Client: An aspartate sits on a helix of 3-deoxy-manno-octulosonate cytidylyltransferase from Aquifex aeolicus, offering a negative charge beside a largely nonpolar surface. My binder is a nanobody directed at that site.

The target is: MRRAVIIPARLGSTRLKEKPLKNLLGKPLIRWVVEGLVKTGERVILATDSERVKEVVEDLCEVFLTPSDLPSGSDRVLYVVRDLDVDLIINYQGDEPFVYEEDIKLIFRELEKGERVVTLARKDKEAYERPEDVKVVLDREGYALYFSRSPIPYFRKNDTFYPLKHVGIYGFRKETLMEFGAMPPSKLEQIEGLEQLRLLENGIKIKVLITENYYHGVDTEEDLKIVEEKLKNL

The starting nanobody is: QLQLVESGGGLVQAGGSMRLSCAASGSIINLGMGWHRQAPGKQRELVAAIRFDVTFYDDSVKGRFTISRDNTKNTVYLQMNSLKVEDTAVYYCARWGLFPSGALYWGQGTQVTVSS

Modelled complex:
């Protein structure tokens, strides 16, 4: 099956000015992401509204210029994918500098087996109370029952598997992504501010793979400092 | 600021047809557009949606309703055939996809009444 990893990267940001271009140990944040993904050997495409973002990665990967007024990273990916000759895609966040080939390959393998939507989670007790972190609970077969910014599940007893922090990397079959893009925002999606709830509310299952790998997305200046410290010690 | 105005509603007998229109005050080419309906005492529910060349229909209307768009007129249509009494509702045009993420924007609605 033909496949690609697509990185949405909008220059305009509300929390961190010009986030894709922020310096991270002497290199733009988006360049860390693209370099990591190119090393996997997968086809990598950056989708951005900015010539400036394009310029810092175009030596490494394909770049598609997209309208600046697209509503989300998922919509930016959709805009690109509608005309691509691919069967499987990974939507990889442009602010997630830690890239692991094993997780990328595993997502594609699950899609090839027939899964329509695949994402990741990791055990993380510190994320439980933080509303900026998304928690997920699973059924017995590893499909998401719900995602929430609230502390889920409630612990009447101690547990060694939960809580799970969602890692916002998604694999899709192209057809499923197109269906997702045509669905309007759902009620729980609007309440939580979580796009993936649109899928659940429309009966589309999301397979969640548990990873032991460290992920930390950059959304604030504090995230930059945390990520820099982690990268220095690699 | 993008205004949505529905038209075409009214009274129709069961088995009949009706076409709804939703005129937007600006470009809809990159927007998700759709129709929702609300029957008395019920929650508002999605009927049909379109974005680019992809359509989505609620199972209750598949094969009977067709959504379409004319980007040059900034208008979305809902062709409703084989109407049933259960299709009686206020029909709302909706749009999504521009910032802020996850926002739905509604027209004022048009009443469709299907009599037996």
């Amino acid at each position: 099956m033909r496949r690609a990893v697509i990185i949405p990267a909008r220059l305009g940001s509300t929390r961190l000015k010009e986030k894709p271009l922020k310096n991270l140990l002497g290199k733009p944040l988006i360049r860390w992401v693209v370099e990591g993904l190119v090393k996997t050997g997968e086809r990598v495409i950056l989708a951005t509204d900015s010539e400036r973002v394009k310029e810092v990665v175009e030596d490494l990967c394909e770049v598609f210029l997209t309208p600046s007024d697209l509503p989300s990273g998922s919509d930016r990916v959709l805009y690109v994918v509608r005309d691509l000759d691919v069967d499987l895609i990974i939507n990889y966040q442009g602010d997630e500098p830690f890239v692991y080939e094993e997780d990328i390959k595993l997502i594609f393998r699950e899609l090839e087996k027939g899964e329509r939507v695949v994402t990741l989670a990791r055990k993380d007790k510190e994320a439980y109370e933080r509303p900026e972190d998304v928690k997920v609970v699973l059924d017995r077969e590893g499909y998401a029952l719900y995602f929430s910014r609230s502390p889920i599940p409630y612990f009447r007893k101690n547990d060694t598997f939960y809580p799970l922090k969602h890692v916002g990397i998604y694999g899709f079959r192209k057809e499923t992504l197109m269906e997702f893009g045509a669905m309007p925002p759902s009620k729980l999606e609007q309440i939580e501010g979580l796009e993936q709830l649109r899928l659940l509310e429309n009966g589309i299952k999301i397979k969640v793979l548990i990873t032991e790998n460290y992920y930390h997305g950059v959304d604030t200046e504090e995230d930059l400092k945390i990520v820099e410290e982690k990268l220095k010690n690699l | 600021q993008l205004q949505l105005v529905e038209s075409g509603g009214g009274l129709v007998q069961a088995g009949g047809s009706m076409r709804l229109s939703c005129a937007a005050s600006g470009s809809i080419i990159n927007l998700g557009m759709g129709w929702h309906r609300q029957a008395p005492g019920k929650q508002r529910e999605l009927v049909a949606a379109i974005r680019f060349d992809v359509t989505f229909y609620d199972d209750s209307v598949k094969g009977r309703f067709t959504i379409s768009r004319d980007n040059t007129k900034n208008t979305v249509y809902l062709q409703m055939n084989s109407l049933k009494v259960e299709d009686t509702a206020v029909y709302y045009c909706a749009r999504w996809g521009l910032f802020p993420s996850g926002a739905l924007y509604w027209g004022q609605g048009t009443q469709v009444t299907v009599s037996s």

Consultant: That aspartate is D75, and it forms a salt bridge with binder R51. Numbering runs sequentially along each chain, without an antibody scheme. Every structure and outcome here is computed, and none is measured. Each candidate is compared with the template, meaning the best design so far.

Client: What's the binding outcome of R51H/L98A?

Consultant: A predicted reduction. In CDR2, histidine stays against target G181 and A182 and hydrogen-bonds to the G181 backbone, but the salt bridge is gone. In CDR3, residue 98 leaves target D69 for D75 and L78. Losing the charge pair may be the cost, though the substitutions aren't separated here.

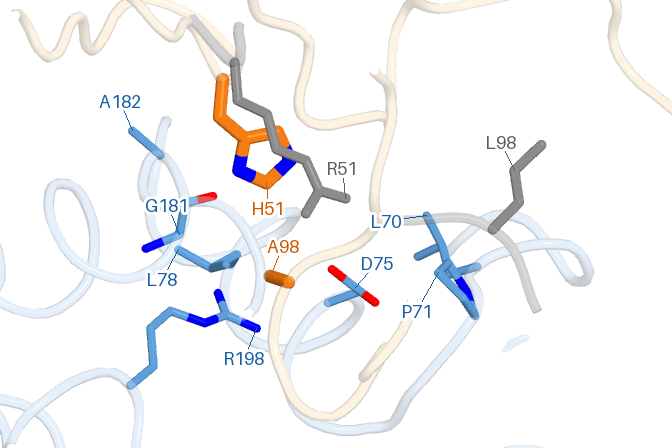
R51H/L98A near target D75, L78, G181 and A182, with old side chains gray, new ones orange and target residues blue. Here and below, any dashes link polar atoms that lie close in one sampled model; the description keeps to bonds found in a majority of the models.

Client: Rate R51V as a modification to the binder.

Consultant: Very harmful, by prediction. Valine is short and uncharged, so it cannot replace arginine's pairing with target D75. The candidate has no reliable modelled placement, so that explanation is an inference.

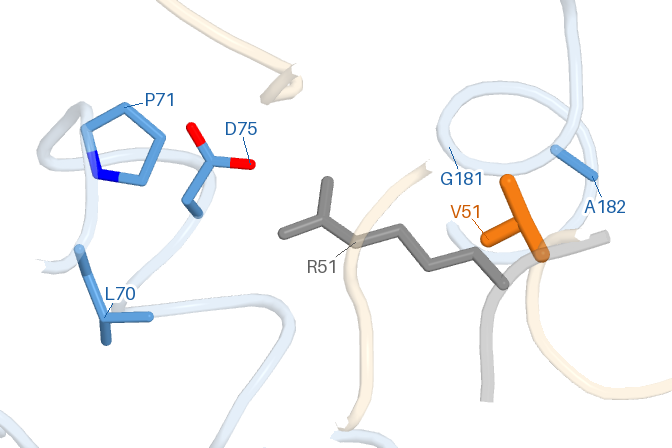
R51V with target D75, G181 and A182.

Client: Is L104Y harmful or helpful?

Consultant: Harmful, the predictions say. This CDR3 leucine rests on target P185. Tyrosine keeps that contact, reaches P184 and hydrogen-bonds to the P185 backbone. Those additions look attractive and don't explain the decline.

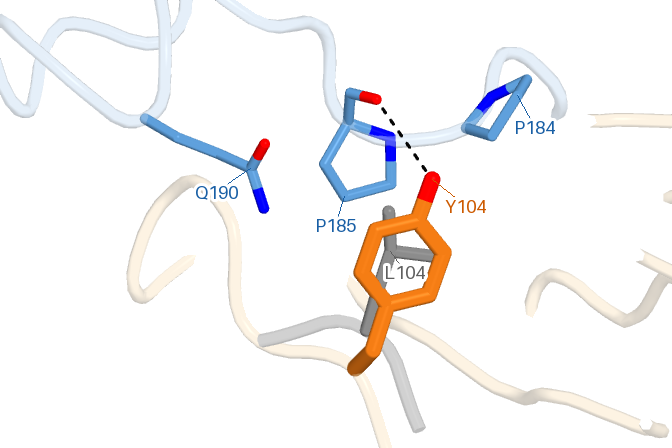
L104Y beside target P184, P185 and Q190.

Client: Does L104A weaken the interaction?

Consultant: Yes, it is expected to. Alanine still touches target P185, but probably covers less of the proline ring than leucine does. Binder V54 also loses target M178, and new hydrogen bonds from binder W96, G97 and L98 apparently don't compensate.

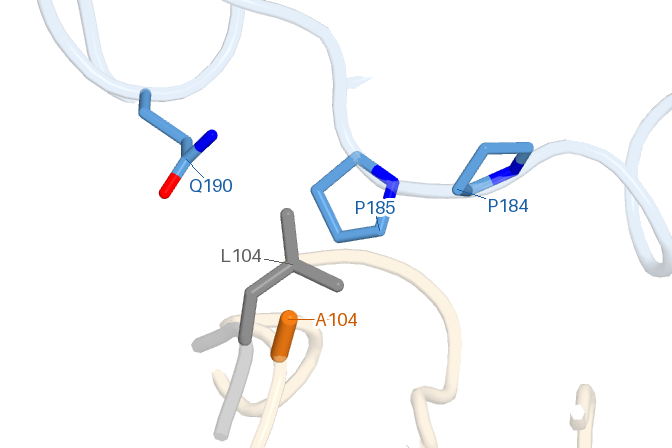
L104A beside target P184, P185 and Q190.

Client: What happens to binding with R51A/L104A?

Consultant: A large computed reduction. The side chains that meet target D75 and P185 both shrink to methyl groups, plausibly sacrificing charge pairing and nonpolar cover together. The modelled complex is too uncertain to describe new contacts.

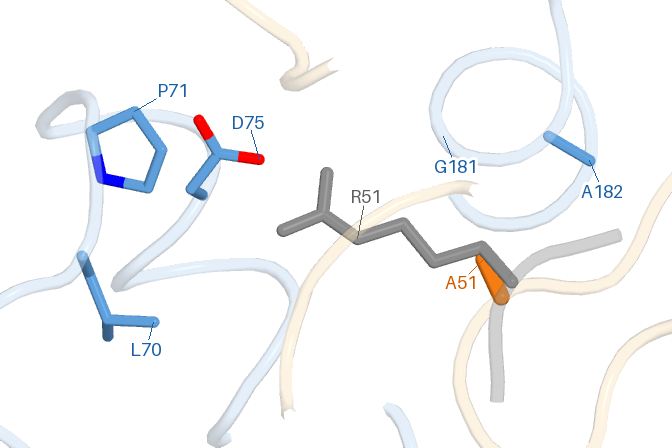
R51A with target D75, G181 and A182.

Client: How would you rate L104M?

Consultant: Strongly beneficial in the predictions, and it becomes the template. Methionine lies against target P185, as leucine does. Binder L31 gains target P71, while binder W96 and G97 gain hydrogen bonds to target A182 and R198, respectively. Each gain also appears in a poorer candidate at this position, so they don't explain the result. Perhaps a flexible, unbranched chain fits the proline better.

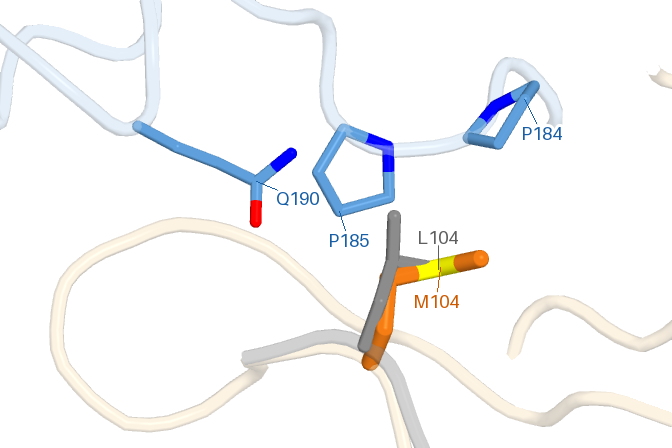
L104M beside target P184, P185 and Q190.

Client: Does L98Y help or harm?

Consultant: It harms predicted binding. In the new template, binder L98 nestles among target S74, D75, F180, E195 and R198, its backbone hydrogen-bonded to D75. Tyrosine instead hydrogen-bonds to target D69, the nanobody shifts, and CDR1 loses target L70, P71 and Y79. The ring may be too bulky for leucine's place.

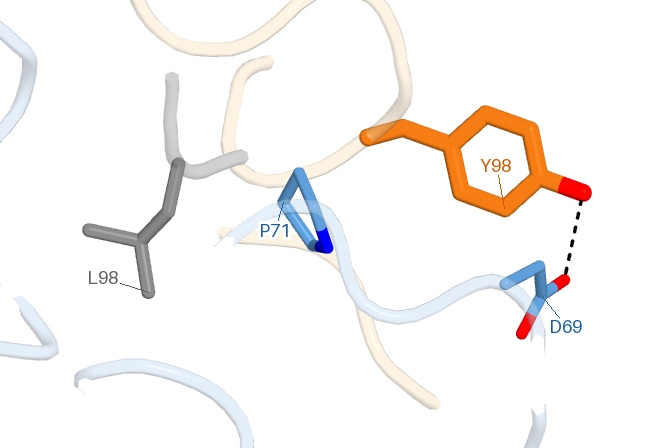
L98Y near target D69 and P71, with the old binder laid onto the new pose.

Client: Does W96F loosen the interaction?

Consultant: No, modelled binding is essentially unaffected, and the template keeps W96. In CDR3, phenylalanine covers the same target stretch, A182 through P185, without tryptophan's hydrogen bonds to the A182 and M183 backbone. Aromatic cover may matter more here than those bonds.

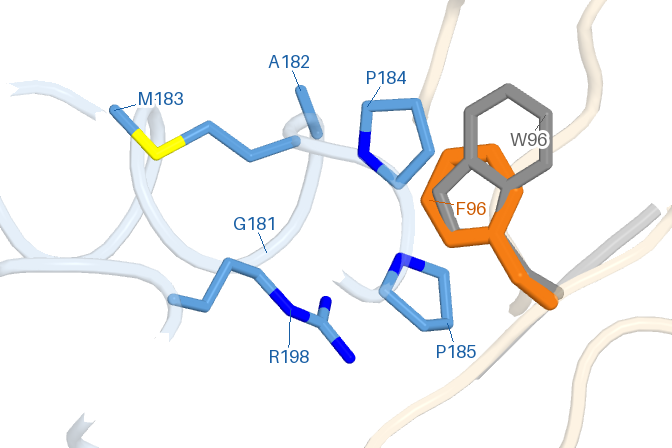
W96F with target A182, M183, P184 and P185.

Client: What's the outcome of V54I?

Consultant: A large drop in predicted binding. This CDR2 valine fits against target M178, E179 and A182 on a helix. With isoleucine, both it and binder F56 lose E179, although binder D53 gains a salt bridge to target R82. I infer that there is little room for an extra carbon.

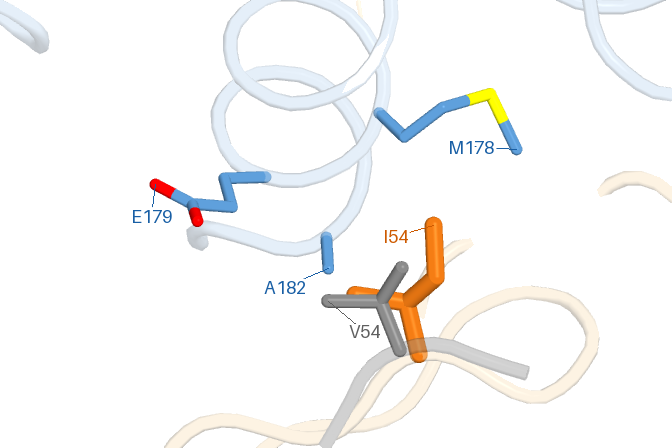
V54I against target M178, E179 and A182.

Client: Rate L31Y/R51N for me.

Consultant: Very harmful, as computed. In CDR1, tyrosine keeps leucine's contact with target P71. Asparagine preserves arginine's hydrogen bond to the target G181 backbone, but not the D75 salt bridge. That loss is my suspect, though this pair alone can't assign blame.

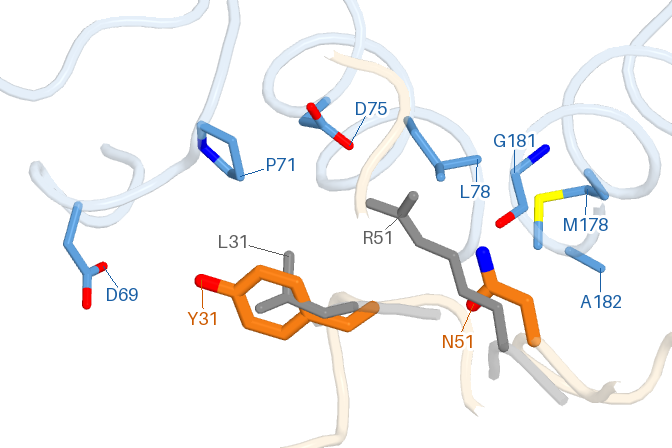
L31Y/R51N with target P71, D75, G181 and A182.

Client: Is G97W helpful or harmful?

Consultant: Harmful, going by the predictions. This CDR3 position keeps its backbone hydrogen bond to target R198, and the new ring reaches L70, P71 and D75. However, binder N30, L31 and L98 lose their respective contacts with those same residues, so tryptophan seems to displace its neighbours.

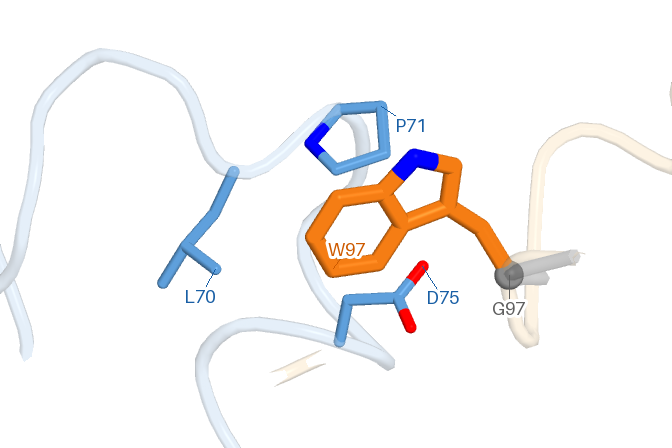
G97W with target L70, P71 and D75.

Client: Does F52Y/F56L weaken the interaction?

Consultant: No, the modelled interaction tightens, and both CDR2 substitutions enter the template. Tyrosine retains target R82 and M178 and adds L78. Leucine retains target A182 and M183 while giving up E179. This comparison doesn't say which is responsible.

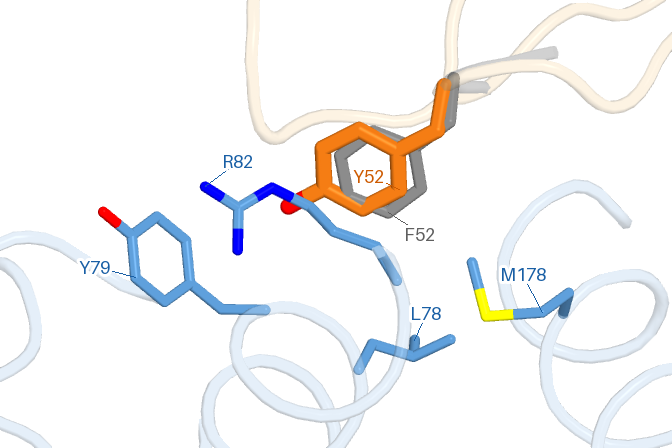
F52Y with target L78, Y79, R82 and M178.

Client: What does N30Y/Y52F do to binding?

Consultant: It sharply reduces it, by prediction. In CDR1, Y30 keeps asparagine's contacts with target L70 and Y79 and extends to P67, while F52 touches the same residues as Y52. Binder L31, L98 and F99 lose target P71, R198 and G193, respectively. Bulk at position 30 may unsettle both loops, but its effect isn't isolated.

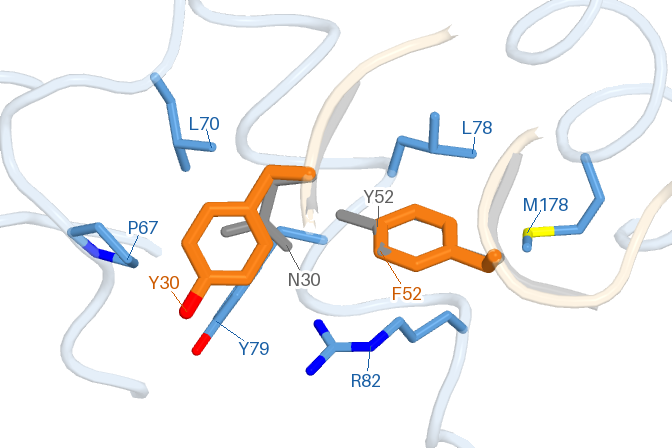
N30Y/Y52F with target P67, L70, L78, Y79, R82 and M178.

Client: How does R51L rate?

Consultant: Harmful, according to the predictions. Leucine still lies against target G181 and A182, but can form neither the D75 salt bridge nor the hydrogen bond to G181. Nonpolar contact seems to replace only part of what arginine does.

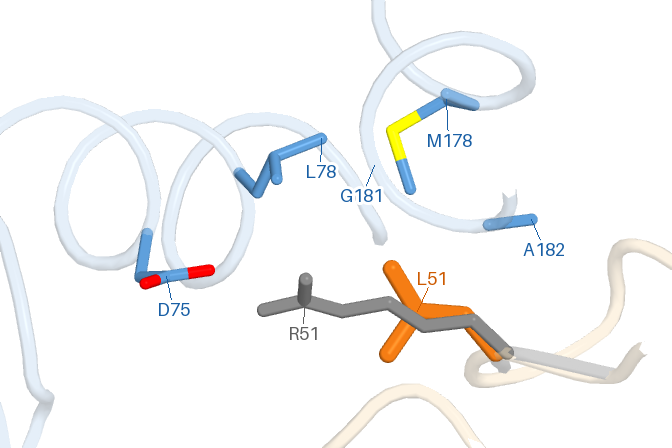
R51L with target D75, G181 and A182.

Client: Is L56F harmful or helpful?

Consultant: Harmful to computed binding. Restoring phenylalanine regains target E179, but binder L98 loses target R198 and binder M104 loses target P184. Since Y52 stays, this shows that leucine contributes to the earlier paired gain, perhaps by fitting more easily against target A182 and M183.

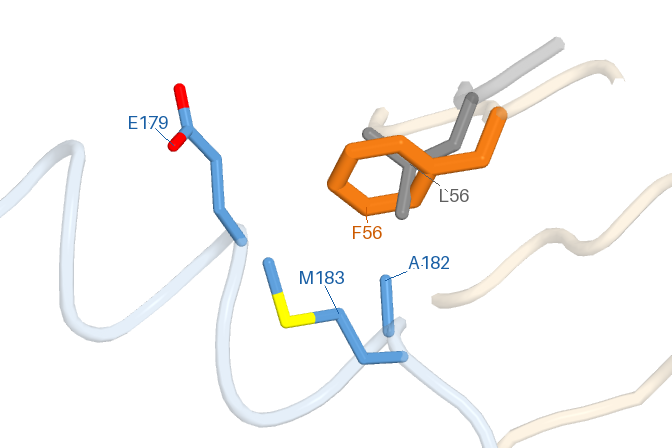
L56F against target E179, A182 and M183.

Client: Does S101G weaken binding?

Consultant: No, it is predicted to tighten slightly, and glycine joins the template. In CDR3, serine's packing against target P71 gives way to a hydrogen bond between the backbones. Glycine's flexibility may ease that approach. Binder R51 also picks up target L78.

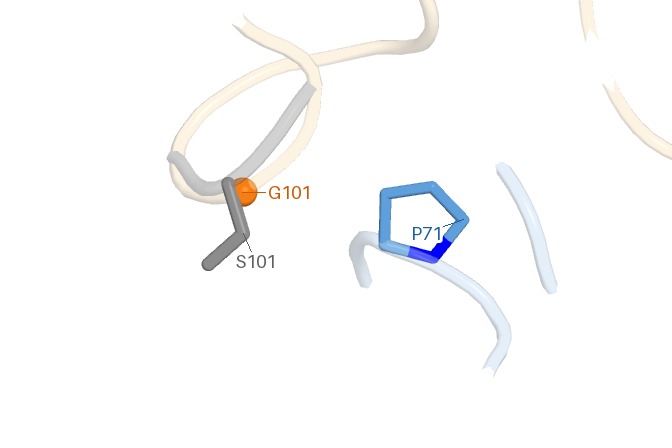
S101G beside target P71.

Client: What's the binding outcome of Y52F alone?

Consultant: No meaningful shift is predicted, so Y52 stays. Either ring lies against target L78, R82 and M178, suggesting that the hydroxyl is dispensable. That points to N30Y as the likely problem in N30Y/Y52F, although the template differs a little.

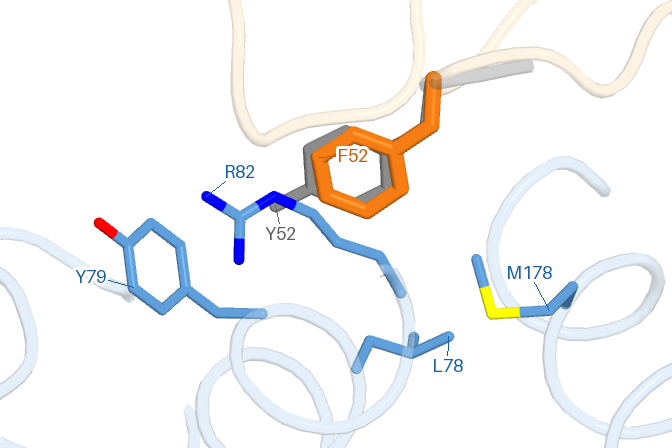
Y52F with target L78, Y79, R82 and M178.

Client: Rate Y52H/G101Y as a modification.

Consultant: Harmful, as modelled. Histidine keeps target R82 and M178 but loses L78. Y101 retains the backbone hydrogen bond with target P71 and adds packing there, while binder F99 loses target E195. Either the smaller, more polar ring at 52 or the bulk at 101 could be responsible.

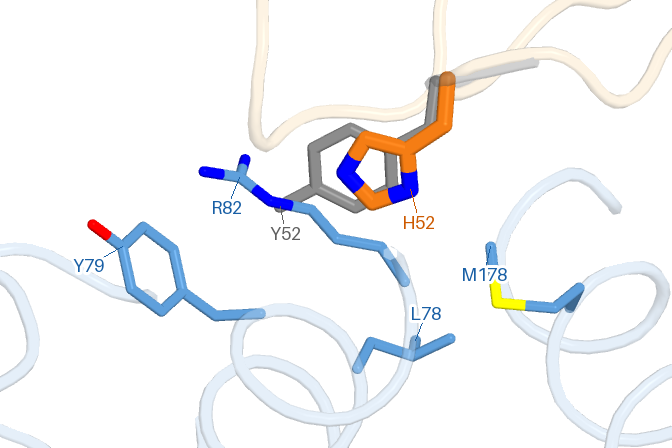
Y52H with target L78, Y79, R82 and M178.

Client: Does L31Y alone harm or help?

Consultant: It helps predicted binding and is carried forward. Tyrosine meets target P71 just as leucine does, and binder R51 loses target L78, so the contacts don't explain the gain. Aromatic rings often stack well on proline, which may apply here. The result also suggests that R51N is the liability in L31Y/R51N.

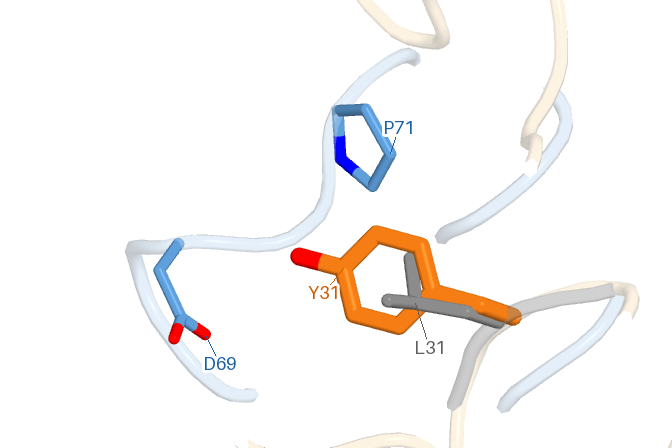
L31Y beside target D69 and P71.

Client: Which design comes out best overall?

Consultant: The one carrying L31Y/F52Y/F56L/S101G/L104M. Its predicted binding is far better than the starting nanobody's, and its interface is modelled with confidence.

Its sequence is: QLQLVESGGGLVQAGGSMRLSCAASGSIINYGMGWHRQAPGKQRELVAAIRYDVTLYDDSVKGRFTISRDNTKNTVYLQMNSLKVEDTAVYYCARWGLFPGGAMYWGQGTQVTVSS

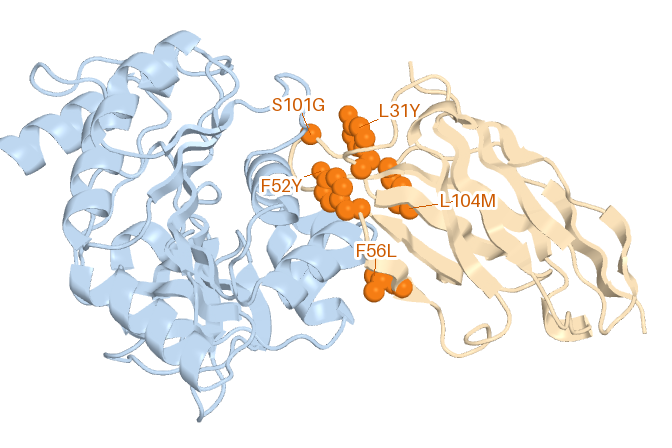
The whole final complex, with the target pale blue, the binder pale orange and side chains that differ from the start as orange spheres.

Client: So what does this target want from a binder?

Consultant: The predictions favor arginine at binder position 51, pairing with target D75 and hydrogen-bonding to the G181 backbone. Every candidate that replaces it fares worse. Around it, they favor aromatic rings on the binder: tyrosine at 31 against target P71, tyrosine or phenylalanine at 52 against L78, R82 and M178, and tryptophan or phenylalanine at 96 along A182 through P185.

Elsewhere, fit seems to matter most. The preferred binder residues are methionine at 104 on target P185, valine at 54 and leucine at 56 around target A182, leucine at 98 near target D75 and F180, and, by a small margin, glycine at 101.

The predictions argue against extra bulk at binder positions 54, 56, 97 and 98, and probably 30, and against alanine or tyrosine at 104. A larger side chain that touches more of this target often comes with lost contacts elsewhere, so judge each substitution by the whole interface.